# Fitting a nanobody to a helical face of an AraC family regulator

The target, a bacterial transcriptional regulator of the AraC family, presents two kinds of chemistry side by side. Its helices expose nonpolar residues, which need a closely fitting cover, while a neighbouring loop offers polar groups that cost energy to strip of water unless they find new hydrogen-bond partners. A binder has to serve both from one orientation. All structures here are computed, and every change in binding is a prediction rather than a measurement.

Target sequence: MSLKISALRNLSAENTTYKQQLQEVQKLMAINYIKNYHIEIDEVAYLIGYSETSSFLRAFKKWTGQTITEFKETY

Starting nanobody: QVQLVESGGGLVQAGGSLRLSCAASGRTFRAFIVGWFRQAPGKEREIVGAIGIKGGLPYYADSVRGRVTISRDYAQNTVYLQMNSLKPEDTAVYYCAAFARPPGASDDDGGYLAYWGQGTQVTVSS

This is the structural model for those sequences.
């Protein structure tokens, strides 16, 4: 077992973990703003680091499996 | 280059309070979220809470909700984690992380830069 292979896998796993942690943070913050504070969707996108609302909407569906409208129907 | 420094950790009795600081240095700070994380011995790093740099209300993990407050000081480029009613289970190394987009990156390219501090130890004795 090569140290090079182990080092590469460790770096890749850490990079994946950081990306997953950011997306989870963004998802949790978005849900909190929408569910508990009724913040407008354009503002939610801005607050969590999106420059365009359409990009946020695509991400939200990817994270939750639901559109914003579908998500709100469960409250 | 962005550097994050946590401070404010230490030894405290159960029921006590600590305020942790996450100070950023560096002129081109493009972070949009700062998160607080912790890692206890033998456990994976877990989120404690997060705050948007541009504004908005903080997020708190259920395990700490009601006991912590995250705030920001834009003039000092610092984010705080105020922890109250500390329990031995809160013993961990606490890290802050700043999440930013690379210059010129679009929202959809999925590229992120993560800047982590070195961590500050919090030990809560019974």
């Amino acid at each position: 077992m090569s140290l090079k292979i182990s080092a590469l896998r460790n770096l890749s796993a850490e990079n994946t973990t950081y990306k997953q942690q950011l997306q989870e943070v963004q998802k949790l913050m978005a849900i909190n703003y929408i569910k508990n504070y009724h913040i407008e969707i354009d503002e939610v996108a801005y607050l969590i680091g999106y420059s365009e609302t359409s990009s946020f909407l695509r991400a939200f569906k990817k994270w939750t499996g639901q559109t914003i409208t579908e998500f709100k129907e469960t409250y | 280059q962005v550097q994050l420094v946590e401070s404010g950790g230490g030894l405290v009795q159960a029921g006590g309070s600590l305020r942790l600081s996450c100070a950023a240095s560096g002129r081109t700070f493009r972070a949009f979220i700062v998160g607080w994380f912790r890692q206890a011995p033998g456990k994976e790093r877990e989120i404690v809470g997060a705050i948007g740099i541009k504004g908005g209300l903080p997020y708190y993990a259920d395990s700490v909700r009601g006991r912590v407050t995250i705030s920001r000081d834009y003039a000092q480029n610092t984010v705080y984690l105020q922890m109250n009613s500390l329990k031995p289970e809160d013993t961990a190394v606490y890290y802050c992380a700043a999440f930013a987009r690379p210059p010129g990156a679009s929202d959809d390219d999925g590229g992120y830069l993560a800047y982590w501090g070195q961590g500050t130890q919090v030990t809560v004795s019974s």

Residues are numbered sequentially along each chain, without an antibody numbering scheme. Mutations are always in the binder, and each design is compared with the incumbent, the best design so far.

At the start, the binder's CDR1 loop and framework cover target L22, V25 and M29, and CDR2 runs from target L28 to Y46. CDR3 extends from target Y18 to the polar stretch between Y50 and R58.

## CDR3 across loop and helix

Following I51→V and D107→Q together, the complex is predicted to be about equally stable. Binder position 51, in CDR2, only grazes target M29 with either residue. In CDR3, D107 lies against target Y50, S51 and S55, hydrogen-bonding to S51 and to the backbone of S51 and E52. Glutamine gives up the backbone bonds and S55 but keeps Y50 and the bond to S51, so a neutral amide seems tolerable in this pairing.

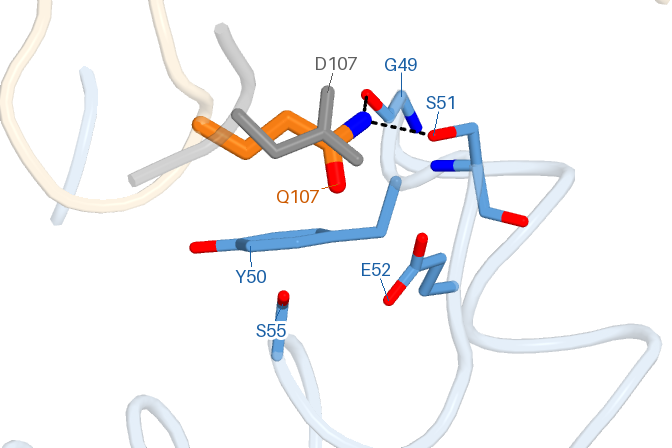
D107→Q near target Y50, S51, E52 and S55, with the old binder laid onto the new pose, the old side chain gray, the new one orange and target residues blue. Throughout, dashed lines are the polar contacts of just the one model drawn; the text goes by what most predictions agree on, which may be fewer bonds.

Under the F99→V variant, the modelled interaction is essentially unaffected. Binder F99 in CDR3 rests on target L22, and valine reaches both L22 and Q26 as the pose shifts. Elsewhere, binder P58 gains a backbone hydrogen bond to target N32 while binder L57 loses its own to target Y33, so gains and losses may cancel.

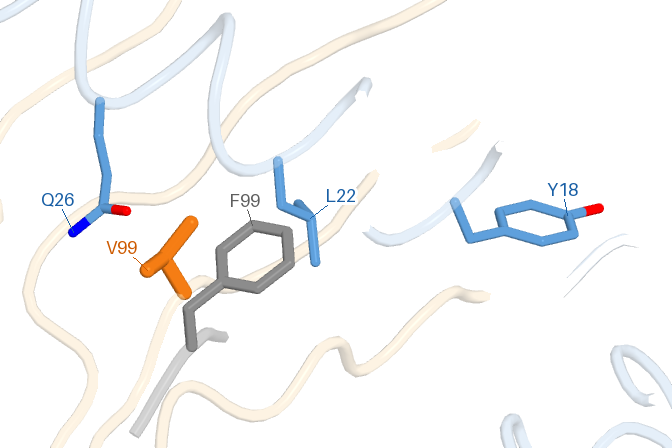
F99→V with target Y18, L22 and Q26.

## CDR2 and the surface from L28 to Y50

If P58→H goes ahead, the incumbent is expected to remain the better binder. Binder P58 only brushes target N32, and the histidine variant cannot be placed with confidence. Proline may matter for the way it restrains the CDR2 backbone, though no contact establishes this.

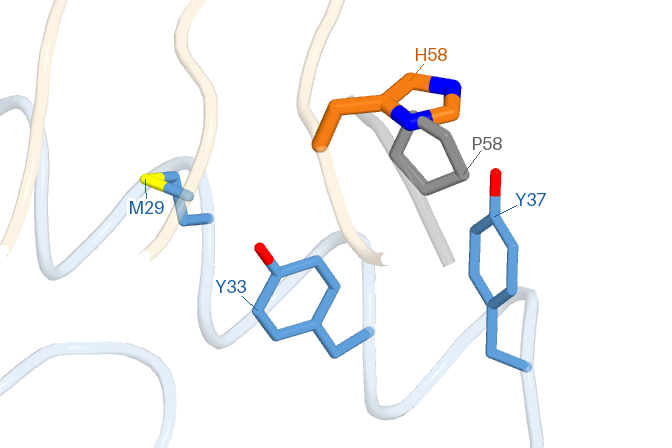
P58→H with target M29, Y33 and Y37.

Applied to this binder, Y59→R is predicted to be strongly detrimental. Binder Y59 lies against target L28, whereas arginine yields no reliable arrangement of the complex. A flexible, charged side chain is plausibly a poor substitute for a flat ring over leucine.

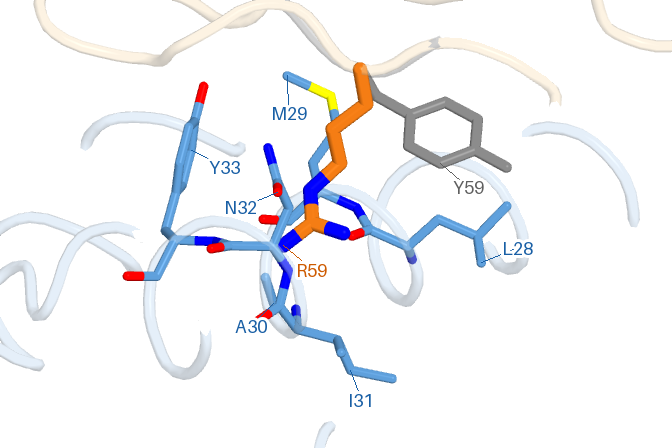
Y59→R laid onto the earlier design's pose, near target L28, M29, N32 and Y33.

The L57→T variant's predicted engagement remains steady. Both residues touch target Y37 and hydrogen-bond through their backbone to target Y33. A main-chain bond needs no particular side chain, which may explain the tolerance.

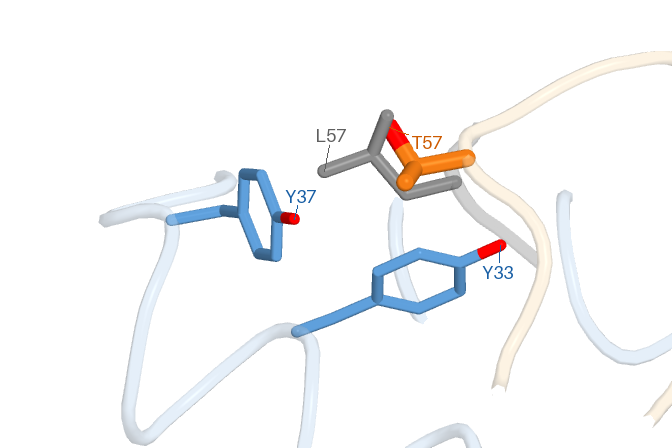
L57→T with target Y33 and Y37.

Following K54→R and L57→A together, the computed complex is more stable, and this design becomes the incumbent. Binder K54 simply leans on target Y46. Arginine keeps that contact, adds target G49 and hydrogen-bonds to the backbone of Y46 and Y50, as suits a guanidinium group facing carbonyl oxygens. Binder A57 preserves the contacts of leucine. The new bonds are an appealing explanation, but neither mutation is tested alone.

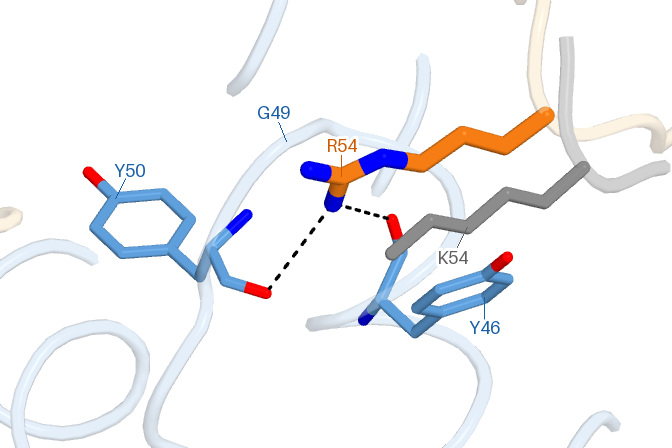
K54→R with target Y46, G49 and Y50.

Under Y59→R, now made in the new incumbent, interaction is predicted to be heavily disfavoured. Here the binder's tyrosine covers target N32 as well as L28, and arginine again leaves the pose uncertain. The repetition strengthens the inference that this ring helps to seat CDR2.

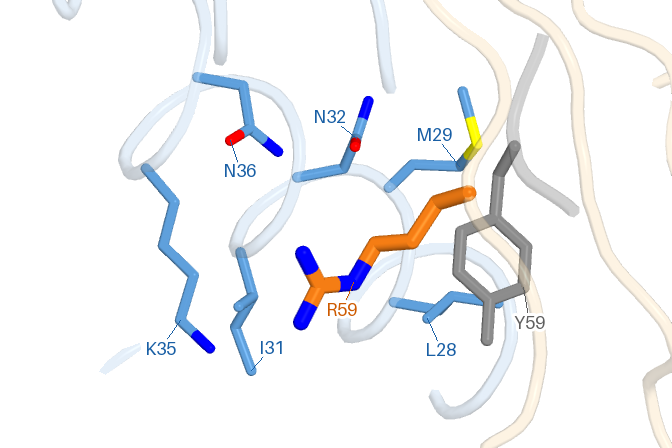
Y59→R with target L28, M29, N32 and K35.

## The ends of CDR3 beside Y18 and L22

If A114→P goes ahead, the incumbent is expected to be roughly matched. Binder A114 skims target N10 and Y18, and proline settles more closely against Y18. Its compact ring appears to fit without adding any clear advantage.

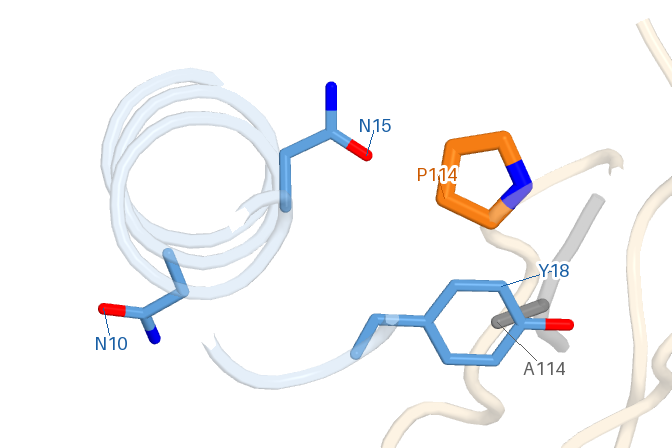
A114→P with target N10, N15 and Y18.

Applied to the incumbent, Y115→I is computed to be neutral for binding. The pose shifts, but neither side chain holds a lasting contact with the target, so this binder position probably contributes little directly.

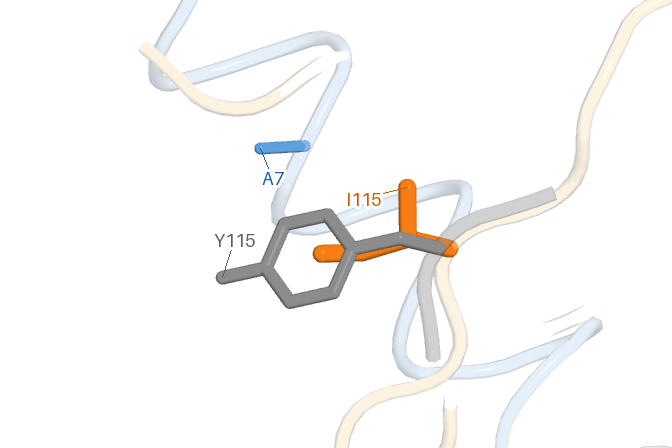
Y115→I with target A7.

The L113→S variant's modelled engagement likely holds level. Neither leucine nor serine meets the target consistently, which may be why the change from nonpolar to polar goes unfelt.

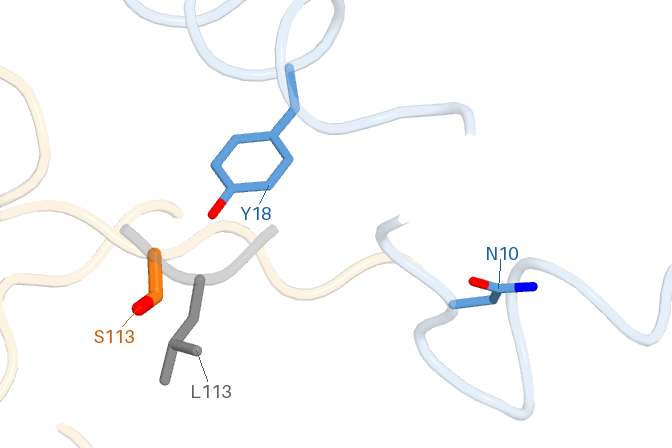
L113→S with target N10 and Y18.

Following A100→G, the complex is predicted to be much more stable, and the mutation is carried forward. Binder A100 has no persistent contact, and glycine only grazes target L22, but the pose changes around it. Binder F99 now spreads onto target Q21 and V25, and binder R101 reaches target L22. Meanwhile CDR1 gives ground, F32 leaving target L22 and G49, and I33 leaving target V25. Removing a methyl group and freeing the backbone may let CDR3 lie better along the helix.

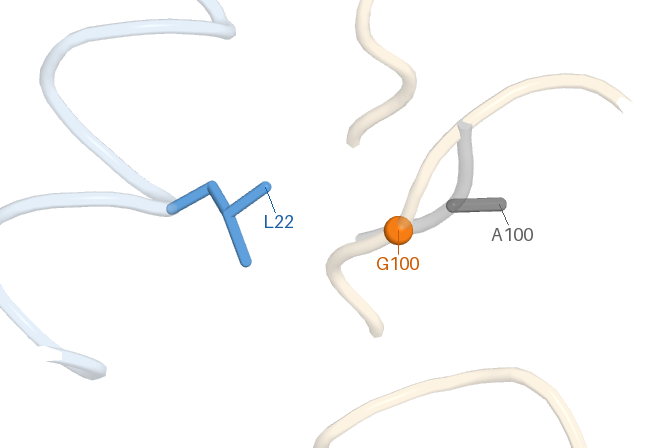
A100→G with target L22.

## The CDR2 and CDR3 loops from M29 to R58

Under the P58→L variant, the computed interaction is disfavoured. Where binder P58 merely brushes target N32, leucine lies against M29, Y33 and L47 and forms a backbone hydrogen bond to N32. The pose shifts, however, and binder A57 loses target Y37. As with histidine, losing proline's restraint on the loop may be the cost, here outweighing the added contact.

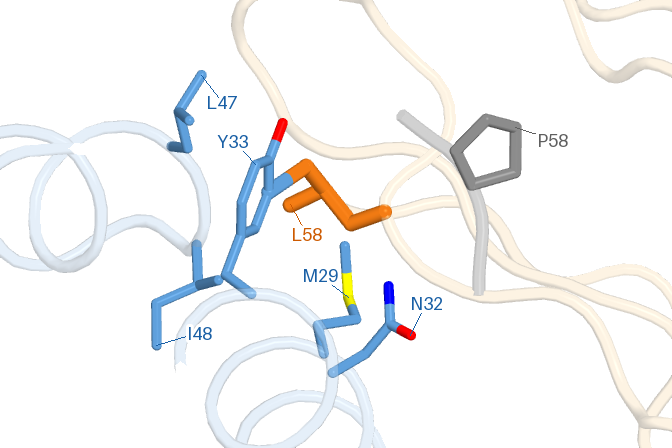
P58→L with target M29, N32, Y33 and L47.

If D107→E goes ahead, the incumbent is predicted to stay ahead. Binder D107 now hydrogen-bonds to target S55 and to the backbone of S51 and E52, whereas glutamate only skims Y50 and S55. Binder D108 also loses its salt bridge to target R58, and binder R101 leaves target L22. Length alone is an incomplete explanation, since the similarly sized glutamine was tolerated in an earlier, doubly mutated design. A charge displaced from its partners may be harder to accommodate than a neutral amide.

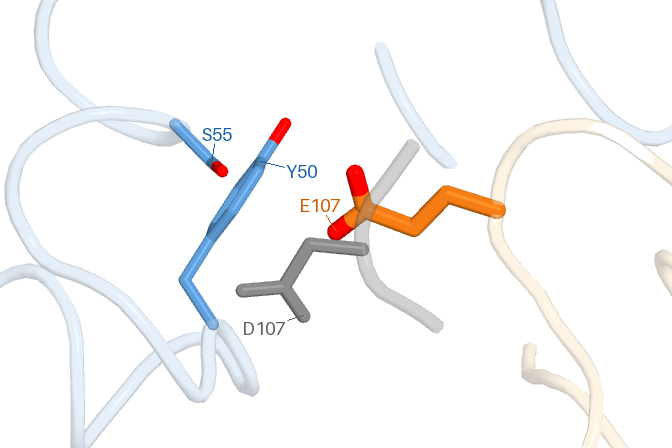
D107→E near target Y50 and S55, with the old binder laid onto the new pose.

Applied to this binder, I53→G is predicted to be beneficial, and it joins the incumbent. Binder I53 in CDR2 presses against target G49, while glycine makes no lasting contact. In the shifted pose, binder R54 takes up G49, and framework residues F37 and R45 reach target L3 and I5. The branched side chain may have been holding the binder away from this broader fit.

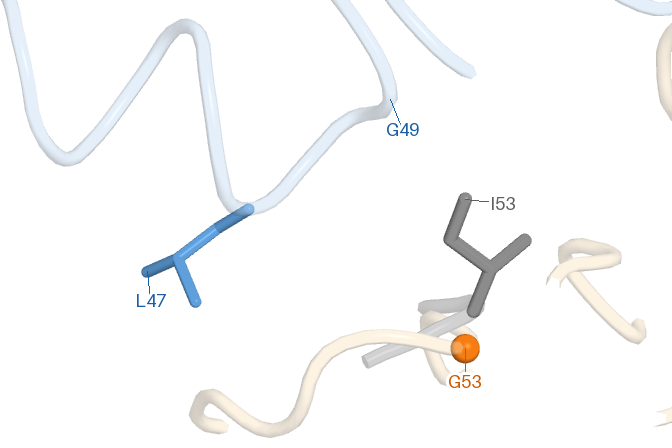
I53→G with target L47 and G49.

The G52→N variant's predicted engagement stays much the same. Binder G52 lightly touches target M29. Asparagine fits against M29 and L47 and hydrogen-bonds to target Y33, and binder R54 also gains L47. The cost of burying an amide may offset these additions.

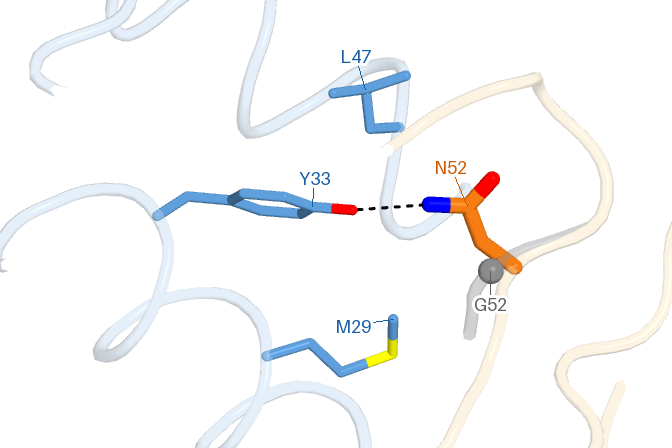
G52→N with target M29, Y33 and L47.

Following G56→S, the modelled complex is less stable. Binder G56 grazes target Y33 and L47, while serine contacts both more fully and hydrogen-bonds to Y33. Yet binder F37 and R45 lose target L3 and I5, suggesting that a local gain is paid for across the interface.

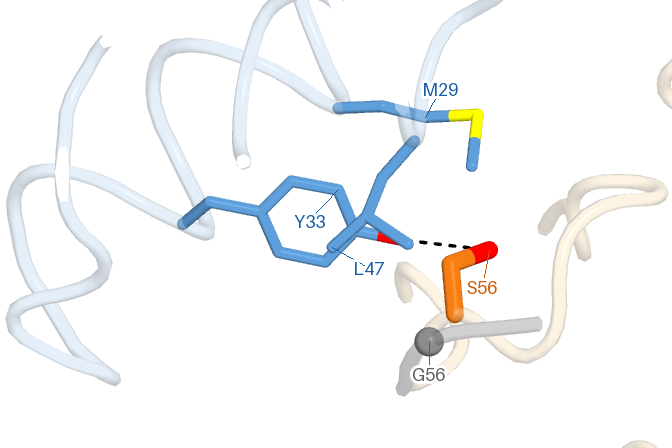
G56→S with target M29, Y33 and L47.

## CDR3 side chains from Y18 to S55

Under the F99→Y variant, interaction is predicted to be strongly disfavoured. Binder F99 covers target Q21, L22 and V25, whereas tyrosine keeps L22 but moves to K19, Q23 and Q26. The binder shifts and gains some contacts through I33 and F37, but its framework loses target L3, I5 and L28. Since valine was tolerated in the starting design, the difficulty is probably fitting a hydroxyl into this nonpolar seat.

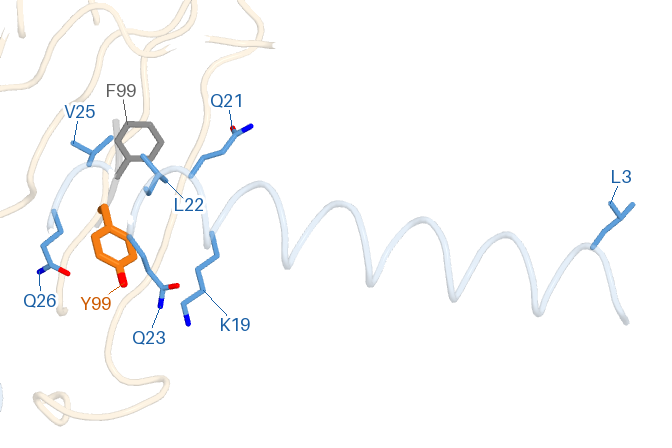
F99→Y with target K19, Q21, L22, Q23, V25 and Q26.

If A114→I goes ahead, the incumbent is expected to be the better binder. Both residues rest against target Y18, but with isoleucine, binder W116 loses a hydrogen bond to target Q21, and the framework contacts with target L3 and I5 disappear. The compact proline was accepted earlier, so branched bulk may be propping the surfaces apart.

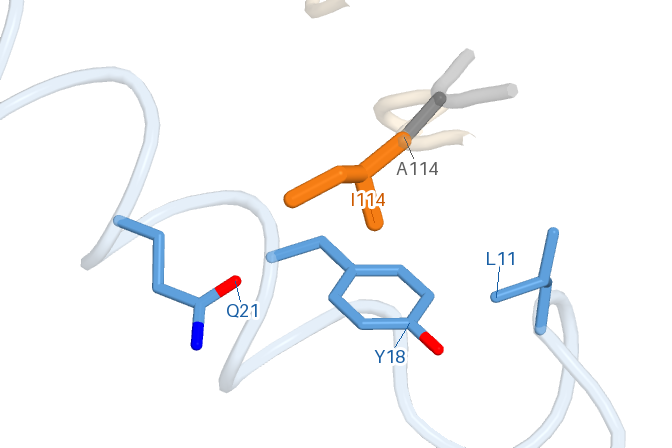
A114→I with target L11, Y18 and Q21.

Applied to the incumbent, D107→F is computed to be detrimental. The aspartate's hydrogen bonds to target S51, E52 and S55 vanish, and phenylalanine finds no stable contact. The pose shifts, and the binder also loses contacts with target L3, I5 and L22. A ring without hydrogen-bonding groups seems ill suited to this polar site.

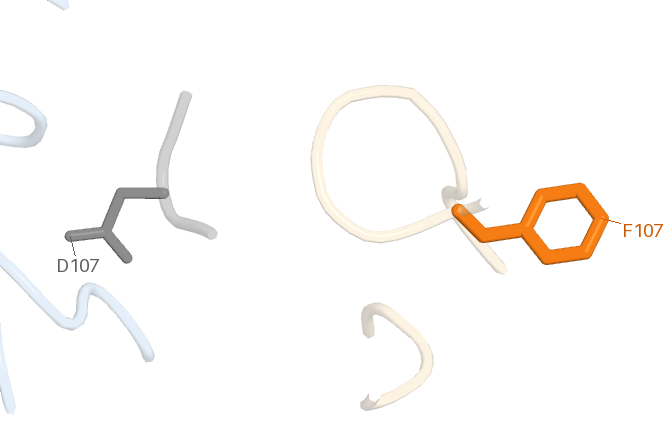
D107→F, with the old binder laid onto the new pose and no target residue close enough to be drawn.

## The interface as a whole

The best design overall carries I53→G, K54→R, L57→A and A100→G. Its interface is modelled with confidence, and it is predicted to bind far better than the starting nanobody.

Final sequence: QVQLVESGGGLVQAGGSLRLSCAASGRTFRAFIVGWFRQAPGKEREIVGAIGGRGGAPYYADSVRGRVTISRDYAQNTVYLQMNSLKPEDTAVYYCAAFGRPPGASDDDGGYLAYWGQGTQVTVSS

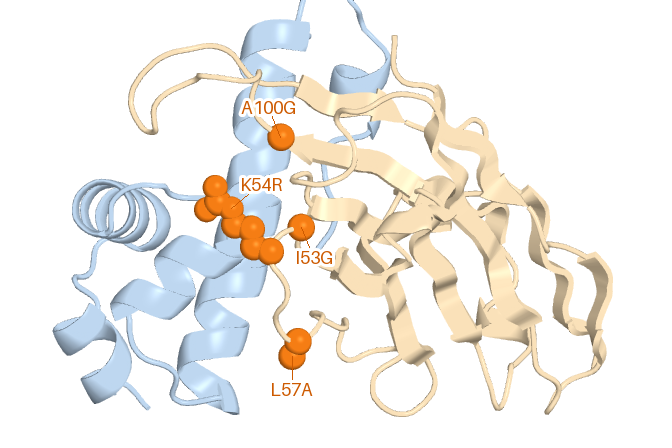
The final complex, with the target pale blue, the binder pale orange and the side chains that differ from the start as orange spheres.

On the target's helices, the predictions favour phenylalanine at binder position 99, over target Q21, L22 and V25, and tyrosine at 59, over target L28 and N32. They favour a compact residue at 114 beside target Y18. The framework extends this cover, with binder F37 and R45 reaching target L3 and I5, contacts that several weaker-predicted designs lose.

For the polar groups, they favour aspartate at binder position 107, bonded to target S51, E52 and S55, with binder D108 paired to target R58. Binder R54 bonds to the backbone of target Y46 and Y50, although its predicted benefit is shown only together with A57.

Within the binder's loops, the predictions favour glycine at 53, 56 and 100 and proline at 58, apparently for the overall fit that these allow. They disfavour arginine at 59, tyrosine at 99, glutamate or phenylalanine at 107 and isoleucine at 114, along with local additions that cost contact elsewhere on the target.